Side-chain chemistry of a minibinder against a pyridoxamine 5'-phosphate oxidase

The site considered here, on pyridoxamine 5'-phosphate oxidase from Baekduia, poses a mixed chemical problem. Aromatic and aliphatic side chains lie beside glycines that leave the backbone accessible, and among them are both acidic and basic residues. A binder has to cover the nonpolar surface without leaving the neighbouring polar groups stripped of water and short of partners. All structures and effects described here are computed, with each predicted complex judged at its interface, and none is measured.

The target sequence is: METATLPNMDSEMTGITWEQVQERLRGARTYWLATTRADGRPHAMPLWGVWLDGGLWFGTGLESVKGRNLLRDPRAVVHTESGDDVVILEGTAVRAEDDAAYTAYAAKYDMEASAAAFAALPQVGALFRFTPEIAHTWLEVSFETSRATFRLA

The starting design, a 69-residue minibinder, is: MKAEREKYALYMFFFDGGGPQEFSKKTLKVIYPILNFMVKMFGESAEEFKDEVLSELIEVNGVTEEDLV

Computed backbone of the complex, before any changes:
């Protein structure tokens, strides 16, 4: 957390730190992605992804609903699975290439064959990097003392 | 090759949400080169995987392999 402290919304002194949030993101096996359709209706899908260098890398087919949504409008929400140990990220996801992210993604999910195919056939699918701009976090069991909001970009 | 993980990876890339998964012919045409590349790179285990995936998807969607070339 690198912004000015606000009561109970944003605290470097009493809340979860940004490094602790990143530990949760690195440790999560899956994530949820929310995107918007052309007509504004929301779309949500689970994601496989890898958290590296302050962002989430994930792969998707360019013709999938989430792929088409992001190519049109990169704004997205990413959050972890739990409603009791909460991480919610608002930001953007754009196509990007990174050999280390690609390798880590393939290893995390034991999908080296599919990953190799996607790398060789970029018109079929792509890597995206989600960059958070605002993050919200809290624990239900200690909401008042754990909650924090981070402005990251 | 761990067929279940690779199969799920294909679904995660192309699954649009909702009920039982069916792929349009357009989507199947993009999956087909993925499967062929896997066979090229990984040999017989990927060929068995390709046959399994194609037989499921072709039967469910009422297309032939000729439609996908």
């Amino acid at each position: 957390m690198e912004t000015a402290t606000l009561p109970n919304m944003d605290s470097e002194m009493t809340g979860i730190t940004w490094e602790q949030v990143q530990e949760r993101l690195r440790g999560a096996r899956t994530y949820w992605l929310a995107t918007t359709r052309a007509d504004g209706r929301p779309h949500a899908m689970p994601l496989w992804g890898v958290w590296l260098d302050g962002g989430l890398w994930f792969g998707t087919g360019l013709e999938s609903v989430k792929g088409r949504n992001l190519l049109r409008d990169p704004r997205a929400v990413v959050h972890t699975e739990s409603g009791d140990d909460v991480v919610i990220l608002e930001g953007t996801a754009v196509r990007a290439e990174d050999d280390a992210a690609y390798t880590a993604y393939a290893a995390k999910y034991d999908m080296e064959a599919s990953a190799a195919a996607f790398a060789a056939l970029p018109q079929v699918g792509a890597l995206f990097r989600f960059t958070p701009e605002i993050a919200h976090t809290w624990l239900e069991v200690s909401f008042e003392t754990s909650r924090a909001t981070f402005r990251l970009a | 090759m761990k067929a279940e993980r690779e199969k799920y990876a294909l679904y995660m890339f192309f699954f649009d949400g909702g009920g039982p998964q069916e792929f349009s012919k357009k989507t199947l045409k993009v999956i087909y080169p993925i499967l062929n590349f896997m066979v090229k790179m990984f040999g017989e285990s990927a060929e068995e995987f390709k046959d399994e995936v194609l037989s499921e998807l072709i039967e469910v969607n009422g297309v032939t392999e000729e439609d996908l070339v």

Its first helix runs past the target's W48 and reaches the strand from G59 to G61. The following loop meets target H43 and V65, and the second helix lies against the target's helical surface from A117 to V124. Every substitution is in the binder, and each trial is compared with the incumbent, the best design up to that point.

Trial 1 makes K2A/M12Q. K2, near the N-terminus, only grazes target D110, while M12 in the first helix rests on target P46 and hydrogen bonds through its backbone to K66. The modelled interaction is essentially unchanged, and the starting design stays. Q12 loses the P46 contact but keeps the backbone bond, which needs no particular side chain. New contacts from binder M38 and F42 to target L121, and from R5 to target M111, may offset the loss.

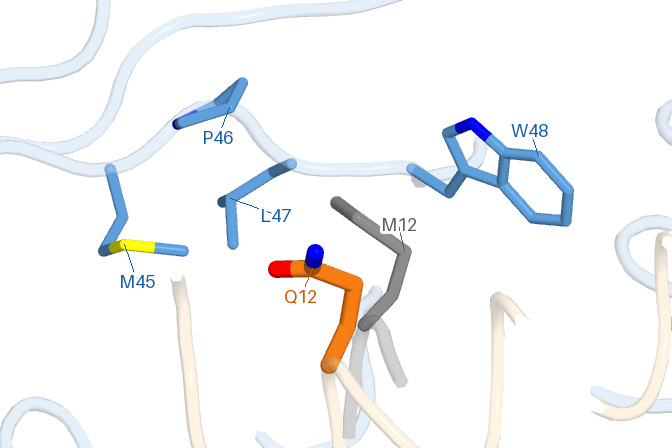
M12Q beside target M45, P46, L47 and W48, with the old side chain in gray, the new one in orange and target residues in blue. Only one of the repeated predictions is pictured each time, with dashes for its possible hydrogen bonds; the text follows the consensus of the predictions, so the two can differ.

Trial 2, I34V/F37A, shrinks two side chains of the second helix. I34 touches target F118 and V124, and F37 covers target A117 and A120. The pair is expected neither to help nor to hurt, and is not retained. V34 still reaches V124, while A37 merely brushes A120, suggesting that bulk at these positions contributes little in this pose.

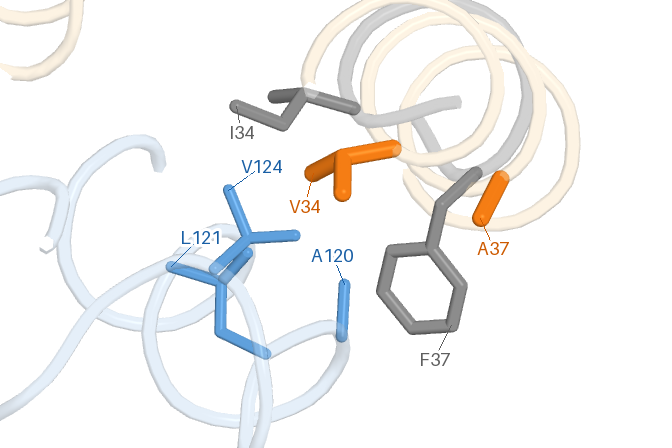
I34V/F37A near target A120, L121 and V124, with the old binder laid onto the new pose.

In trial 3, F14I/F42L replaces a first-helix phenylalanine that leans on target V124 and a second-helix one with no lasting contact. The change is predicted to destabilize the complex and is discarded. The variant has no reliable placement, so new contacts cannot be read from it. Branched isoleucine may fit less well than a flat ring, although F42L could equally disturb the binder's own core.

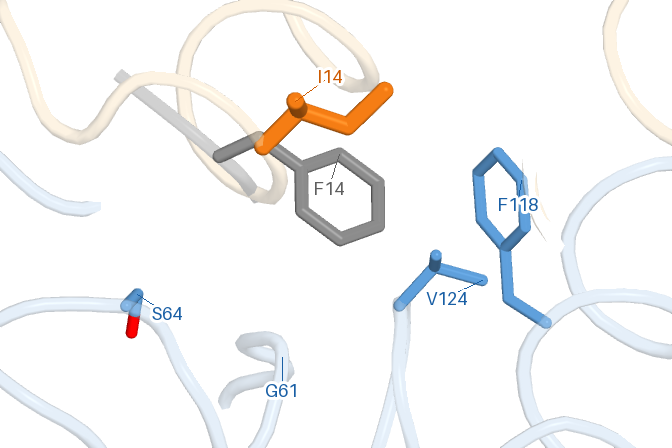
F14I with target G61, S64, F118 and V124.

Trial 4 shortens two acidic residues with E6D/D16S. E6, in the first helix, touches target M111 and hydrogen bonds to S114. D16, in the loop, lies against target V65 and bonds to its backbone, while its own backbone bonds to target H43. The modelled interaction gets weaker, with no dependable pose, and both substitutions are dropped. Aspartate may fall short of S114, and serine may be unable to reproduce the carboxylate's bond to V65.

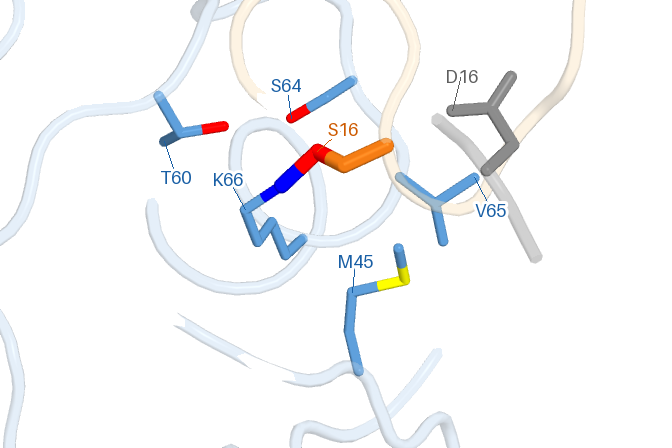
D16S with target M45, T60, S64, V65 and K66.

Trial 5, M12D/D16E, puts a charge on the residue over target P46 and lengthens the one bonded to target V65. This is expected to hurt, and the incumbent stands. The binder's position becomes uncertain. Aspartate is a poor helix former and costly to bury against proline, while glutamate keeps the charge at 16 but may overshoot its partner.

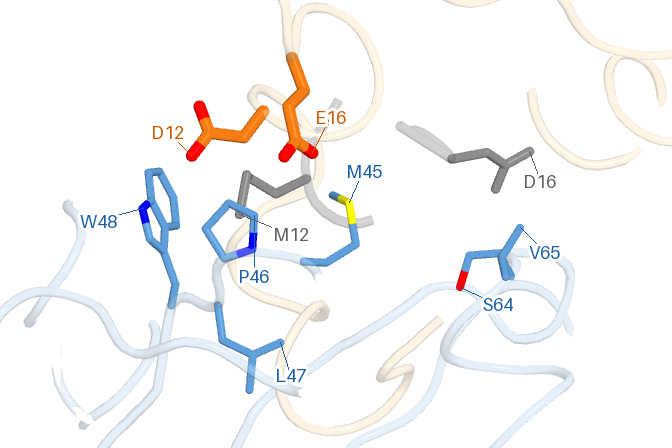
M12D/D16E laid onto the earlier pose, with target M45, P46, L47, W48, S64 and V65.

Trial 6 is F15M/K26E. F15, in the first helix, lightly brushes target M45 and K66, and K26 in the second has no persistent partner. The pair is predicted to destabilize the complex and is set aside. No trustworthy pose emerges, and such sparse original contacts do not explain the loss.

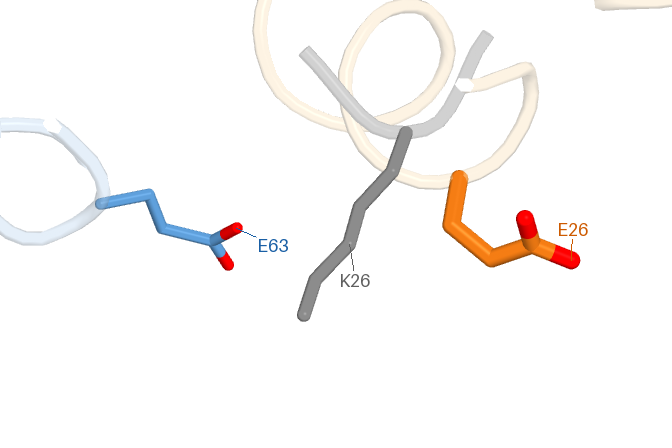
K26E laid onto the earlier pose, near target E63.

Trial 7 introduces three nonpolar residues with R5M/D16L/P33V. R5 sits in the first helix near the like charge of target R29, D16 makes its bonds to target H43 and V65, and P33 in the second helix has no regular contact. The modelled interaction weakens, and none is kept. The pose is unresolved, but leucine cannot hydrogen bond through its side chain, which may outweigh any relief of repulsion at position 5.

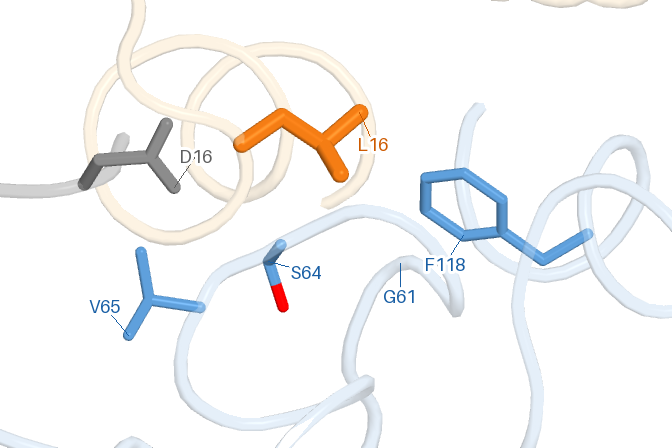
D16L laid onto the earlier pose, with target G61, S64, V65 and F118.

Trial 8, Y8I/G17W, alters a first-helix tyrosine lying against target W48 and a loop glycine that skims target M45. These substitutions are expected to hurt and are abandoned. The prediction settles on no clear arrangement. Isoleucine gives up an aromatic partner for W48, and tryptophan may crowd a loop that relies on glycine's flexibility.

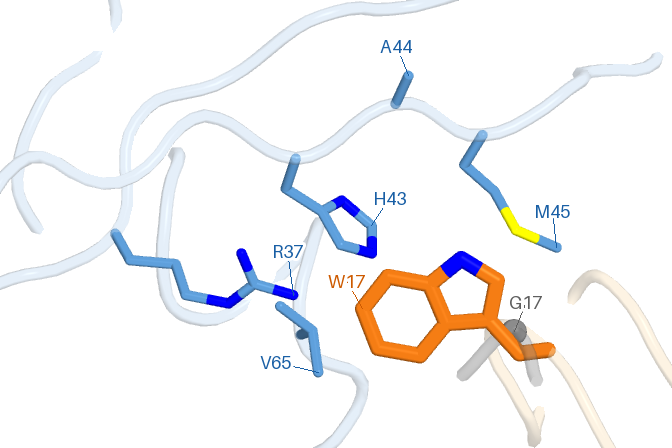
G17W with target R37, H43, A44, M45 and V65.

Trial 9, R5V/K26M, removes two positive charges, one close to target R29 and one without a steady partner. The predicted stability of the complex hardly moves, so the incumbent remains. V5 meets target W48 and M111, M26 grazes target Q123 and V124, and binder M12 and T27 gain contacts with target W48 and V124, respectively. Added contact evidently need not bring a gain, and the repulsion from R29 seems a minor burden.

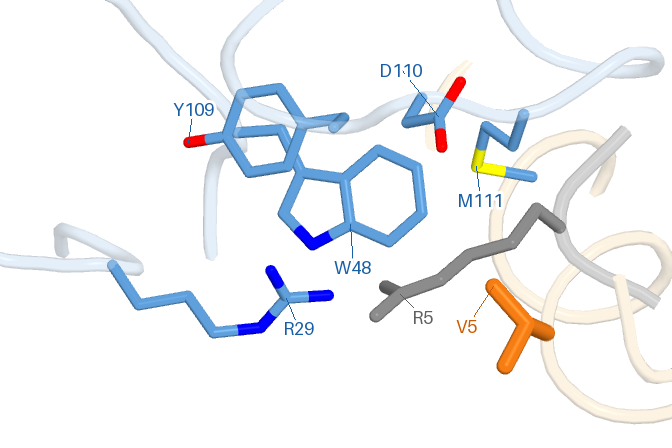
R5V with target R29, W48, Y109, D110 and M111.

Trial 10 makes A9G/F14Y in the first helix, where A9 touches target W48 and F14 touches target V124. The complex is predicted to be destabilized, and the pair is rejected. No pose is well defined. Glycine removes a methyl group and loosens the helix, while tyrosine may bring an unpartnered hydroxyl into nonpolar surroundings.

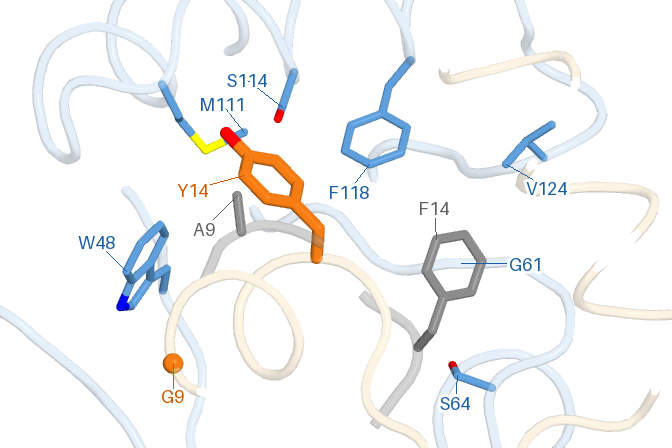
A9G/F14Y laid onto the earlier pose, with target W48, G61, S64, M111, S114, F118 and V124.

Trial 11, D16H/F37I, changes the loop residue bonded to target H43 and V65 and the ring over target A117 and A120. The modelled interaction becomes weaker, the placement is unreliable, and the incumbent holds. Since position 37 tolerates alanine in trial 2, suspicion falls on histidine. Serine, glutamate, leucine and histidine at 16 all accompany losses, consistent with a need for aspartate's particular length and charge, though none is tested alone.

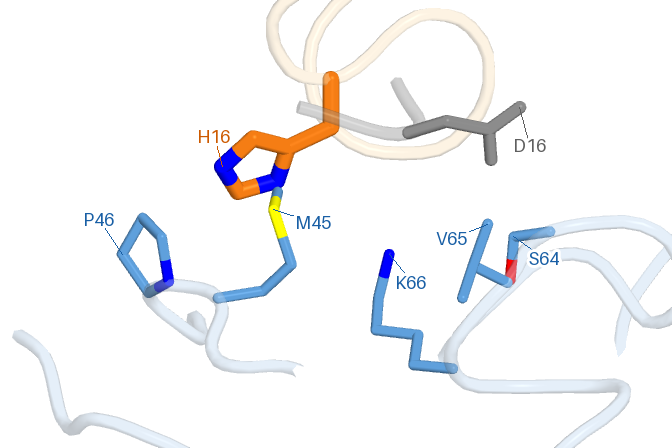
D16H laid onto the earlier pose, with target M45, P46, S64, V65 and K66.

Trial 12 is A9F/T27V. A9 touches only target W48, and T27 in the second helix makes no consistent contact. The pair is predicted to stabilize the complex greatly, and the variant becomes the incumbent. The pose shifts, and F9 now lies among target W48, Y105, F118 and L121, while V27 meets target E63 and binder F13 leaves target G59. The ring probably fills a hydrophobic pocket that alanine leaves largely vacant, although valine may share the credit.

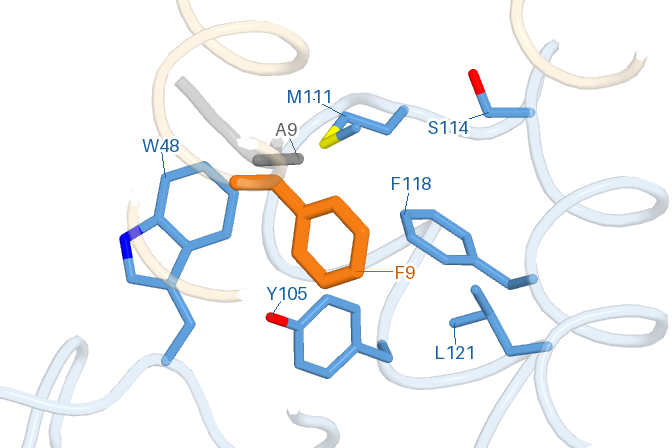
A9F with target W48, Y105, M111, S114, F118 and L121.

Trial 13, F9A/M41E, takes that ring from among the target's aromatic residues and charges a second-helix methionine that now rests on target A117. This is expected to hurt and is not adopted. The pose moves again, A9 reaches only W48, and E41 has no stable contact. Binder M12, F13 and F14 regain their starting contacts, while V30 and I31 leave target E63 and I34 leaves target V124. With V27 still present, this supports a role for F9, though M41E confounds the comparison.

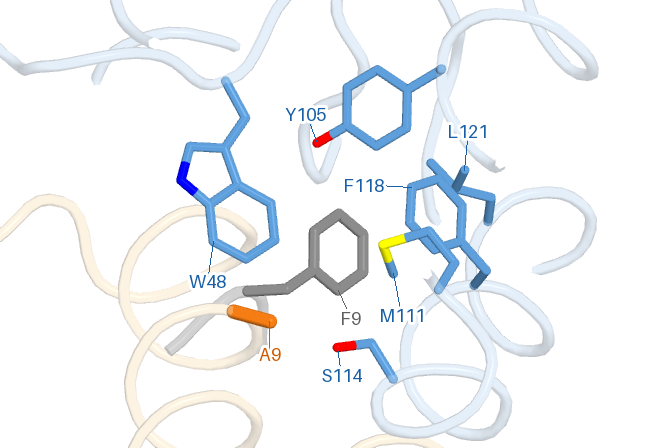
F9A with target W48, Y105, M111, S114, F118 and L121.

Trial 14 combines M12Q/I34V/M41A. In the incumbent, M12 bonds through its backbone to target K66, I34 touches target V124, and M41 touches target A117. The modelled interaction gets weaker, so all three are dropped. Each new residue keeps the same partner, leaving the loss unexplained by contacts. M12Q and I34V appear harmless in earlier trials, which hints at M41A, but the pose has since changed.

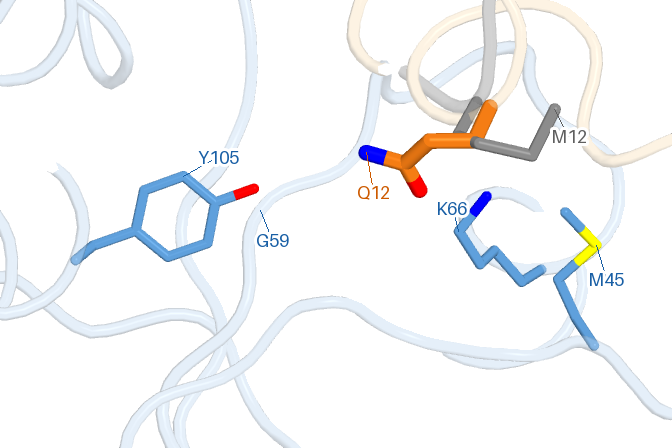
M12Q with target M45, G59, K66 and Y105.

Trial 15 makes R5S/Y8E. Both old residues lie against target W48, and R5 now also forms a salt bridge with target D110. The pair is predicted to destabilize the complex severely and is discarded. No credible pose remains. Serine is too short to cover the indole and cannot form the salt bridge, while glutamate puts a charge where a ring was, so W48 probably loses cover from both.

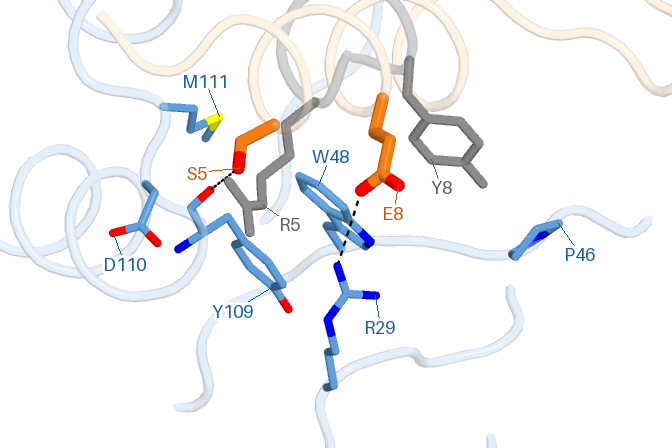
R5S/Y8E with target R29, P46, W48, Y109, D110 and M111.

Trial 16, K26E/E47Q, changes residues in the second and third helices that have no lasting contact with the target. The modelled interaction gets stronger, and both are carried forward. Neither new residue gains a steady partner, so any effect is presumably indirect, through charge distribution or the binder's fold. The presence of K26E here also suggests that F15M is behind the loss in trial 6, although the backgrounds differ.

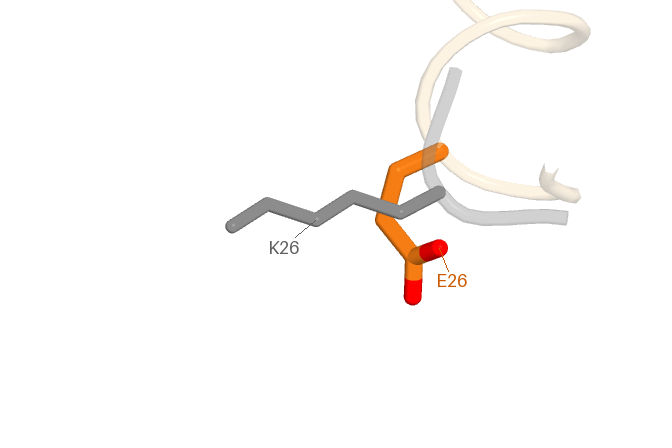
K26E, with no target residue near enough to be drawn.

Trial 17 makes E6M/Y8F/F13Y in the first helix. E6 touches target M111 and Y8 touches target W48. F13 lies against target T60, G61, V124 and A126, with its backbone bonded to T60 and G61. The set is expected to help and yields a new incumbent. In a shifted pose, M6 meets target F118, and F8 spans target P46 and W48. Y13 keeps the backbone bonds and exchanges V124 and A126 for target G59, L121 and G125. Binder M1 gains target W48 and M111, whereas F9 leaves target Y105, D16 leaves target M45, and R5 loses a bond to the backbone of target Y109 and nears R29 again. Better nonpolar coverage is a plausible cause, but no single substitution can be credited.

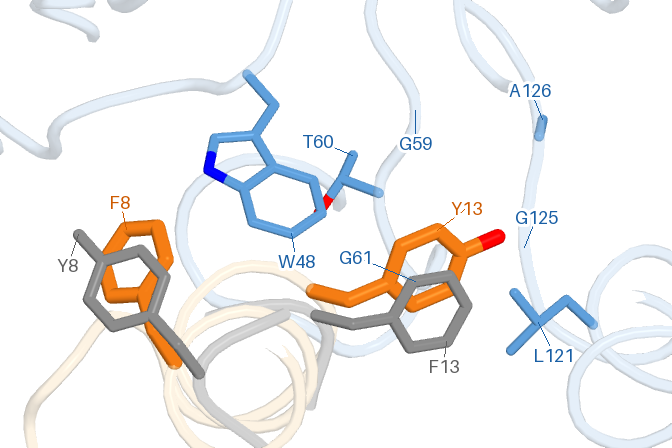
Y8F/F13Y with target W48, G59, T60, G61, L121, G125 and A126.

This variant is the best overall. It carries E6M/Y8F/A9F/F13Y/K26E/T27V/E47Q, has a confidently modelled interface, and is predicted to form a much more stable complex than the starting design.

Its sequence is: MKAERMKFFLYMYFFDGGGPQEFSKEVLKVIYPILNFMVKMFGESAQEFKDEVLSELIEVNGVTEEDLV

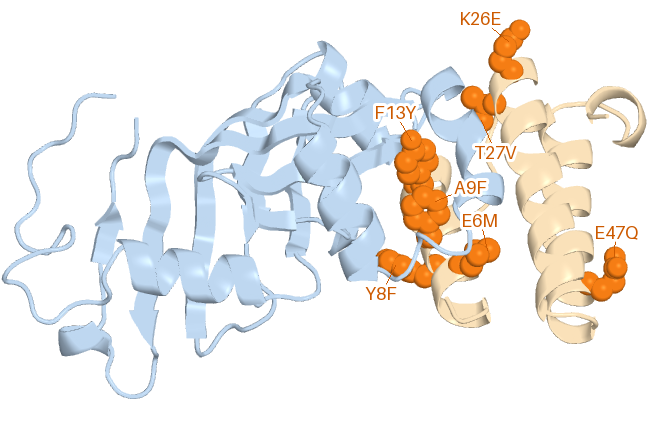
The final complex, with the target in pale blue, the binder in pale orange and side chains that differ from the start as orange spheres.

The predictions favor a binder whose first helix carries the interface with aromatic side chains: phenylalanine at 9 against target W48, M111, F118 and L121, a ring at 8 beside target P46 and W48, and phenylalanine at 14 on target L121 and V124. Position 13 suits a ring along target G59 to G61, with its backbone hydrogen bonded there. Methionines at 1, 6 and 12 extend the nonpolar cover, and second-helix residues 27, 30 and 37 add to it, though bulk at 37 seems dispensable in the starting pose. The favored polar anchors are aspartate at 16, bonded to the target's V65 backbone and paired with K66, and arginine at 5, paired with target D110. As these inferences come from combined substitutions, they are provisional, but they argue against replacing D16, shrinking position 9, giving up the rings at 8 and 14, or placing acidic side chains against the target's W48 and P46.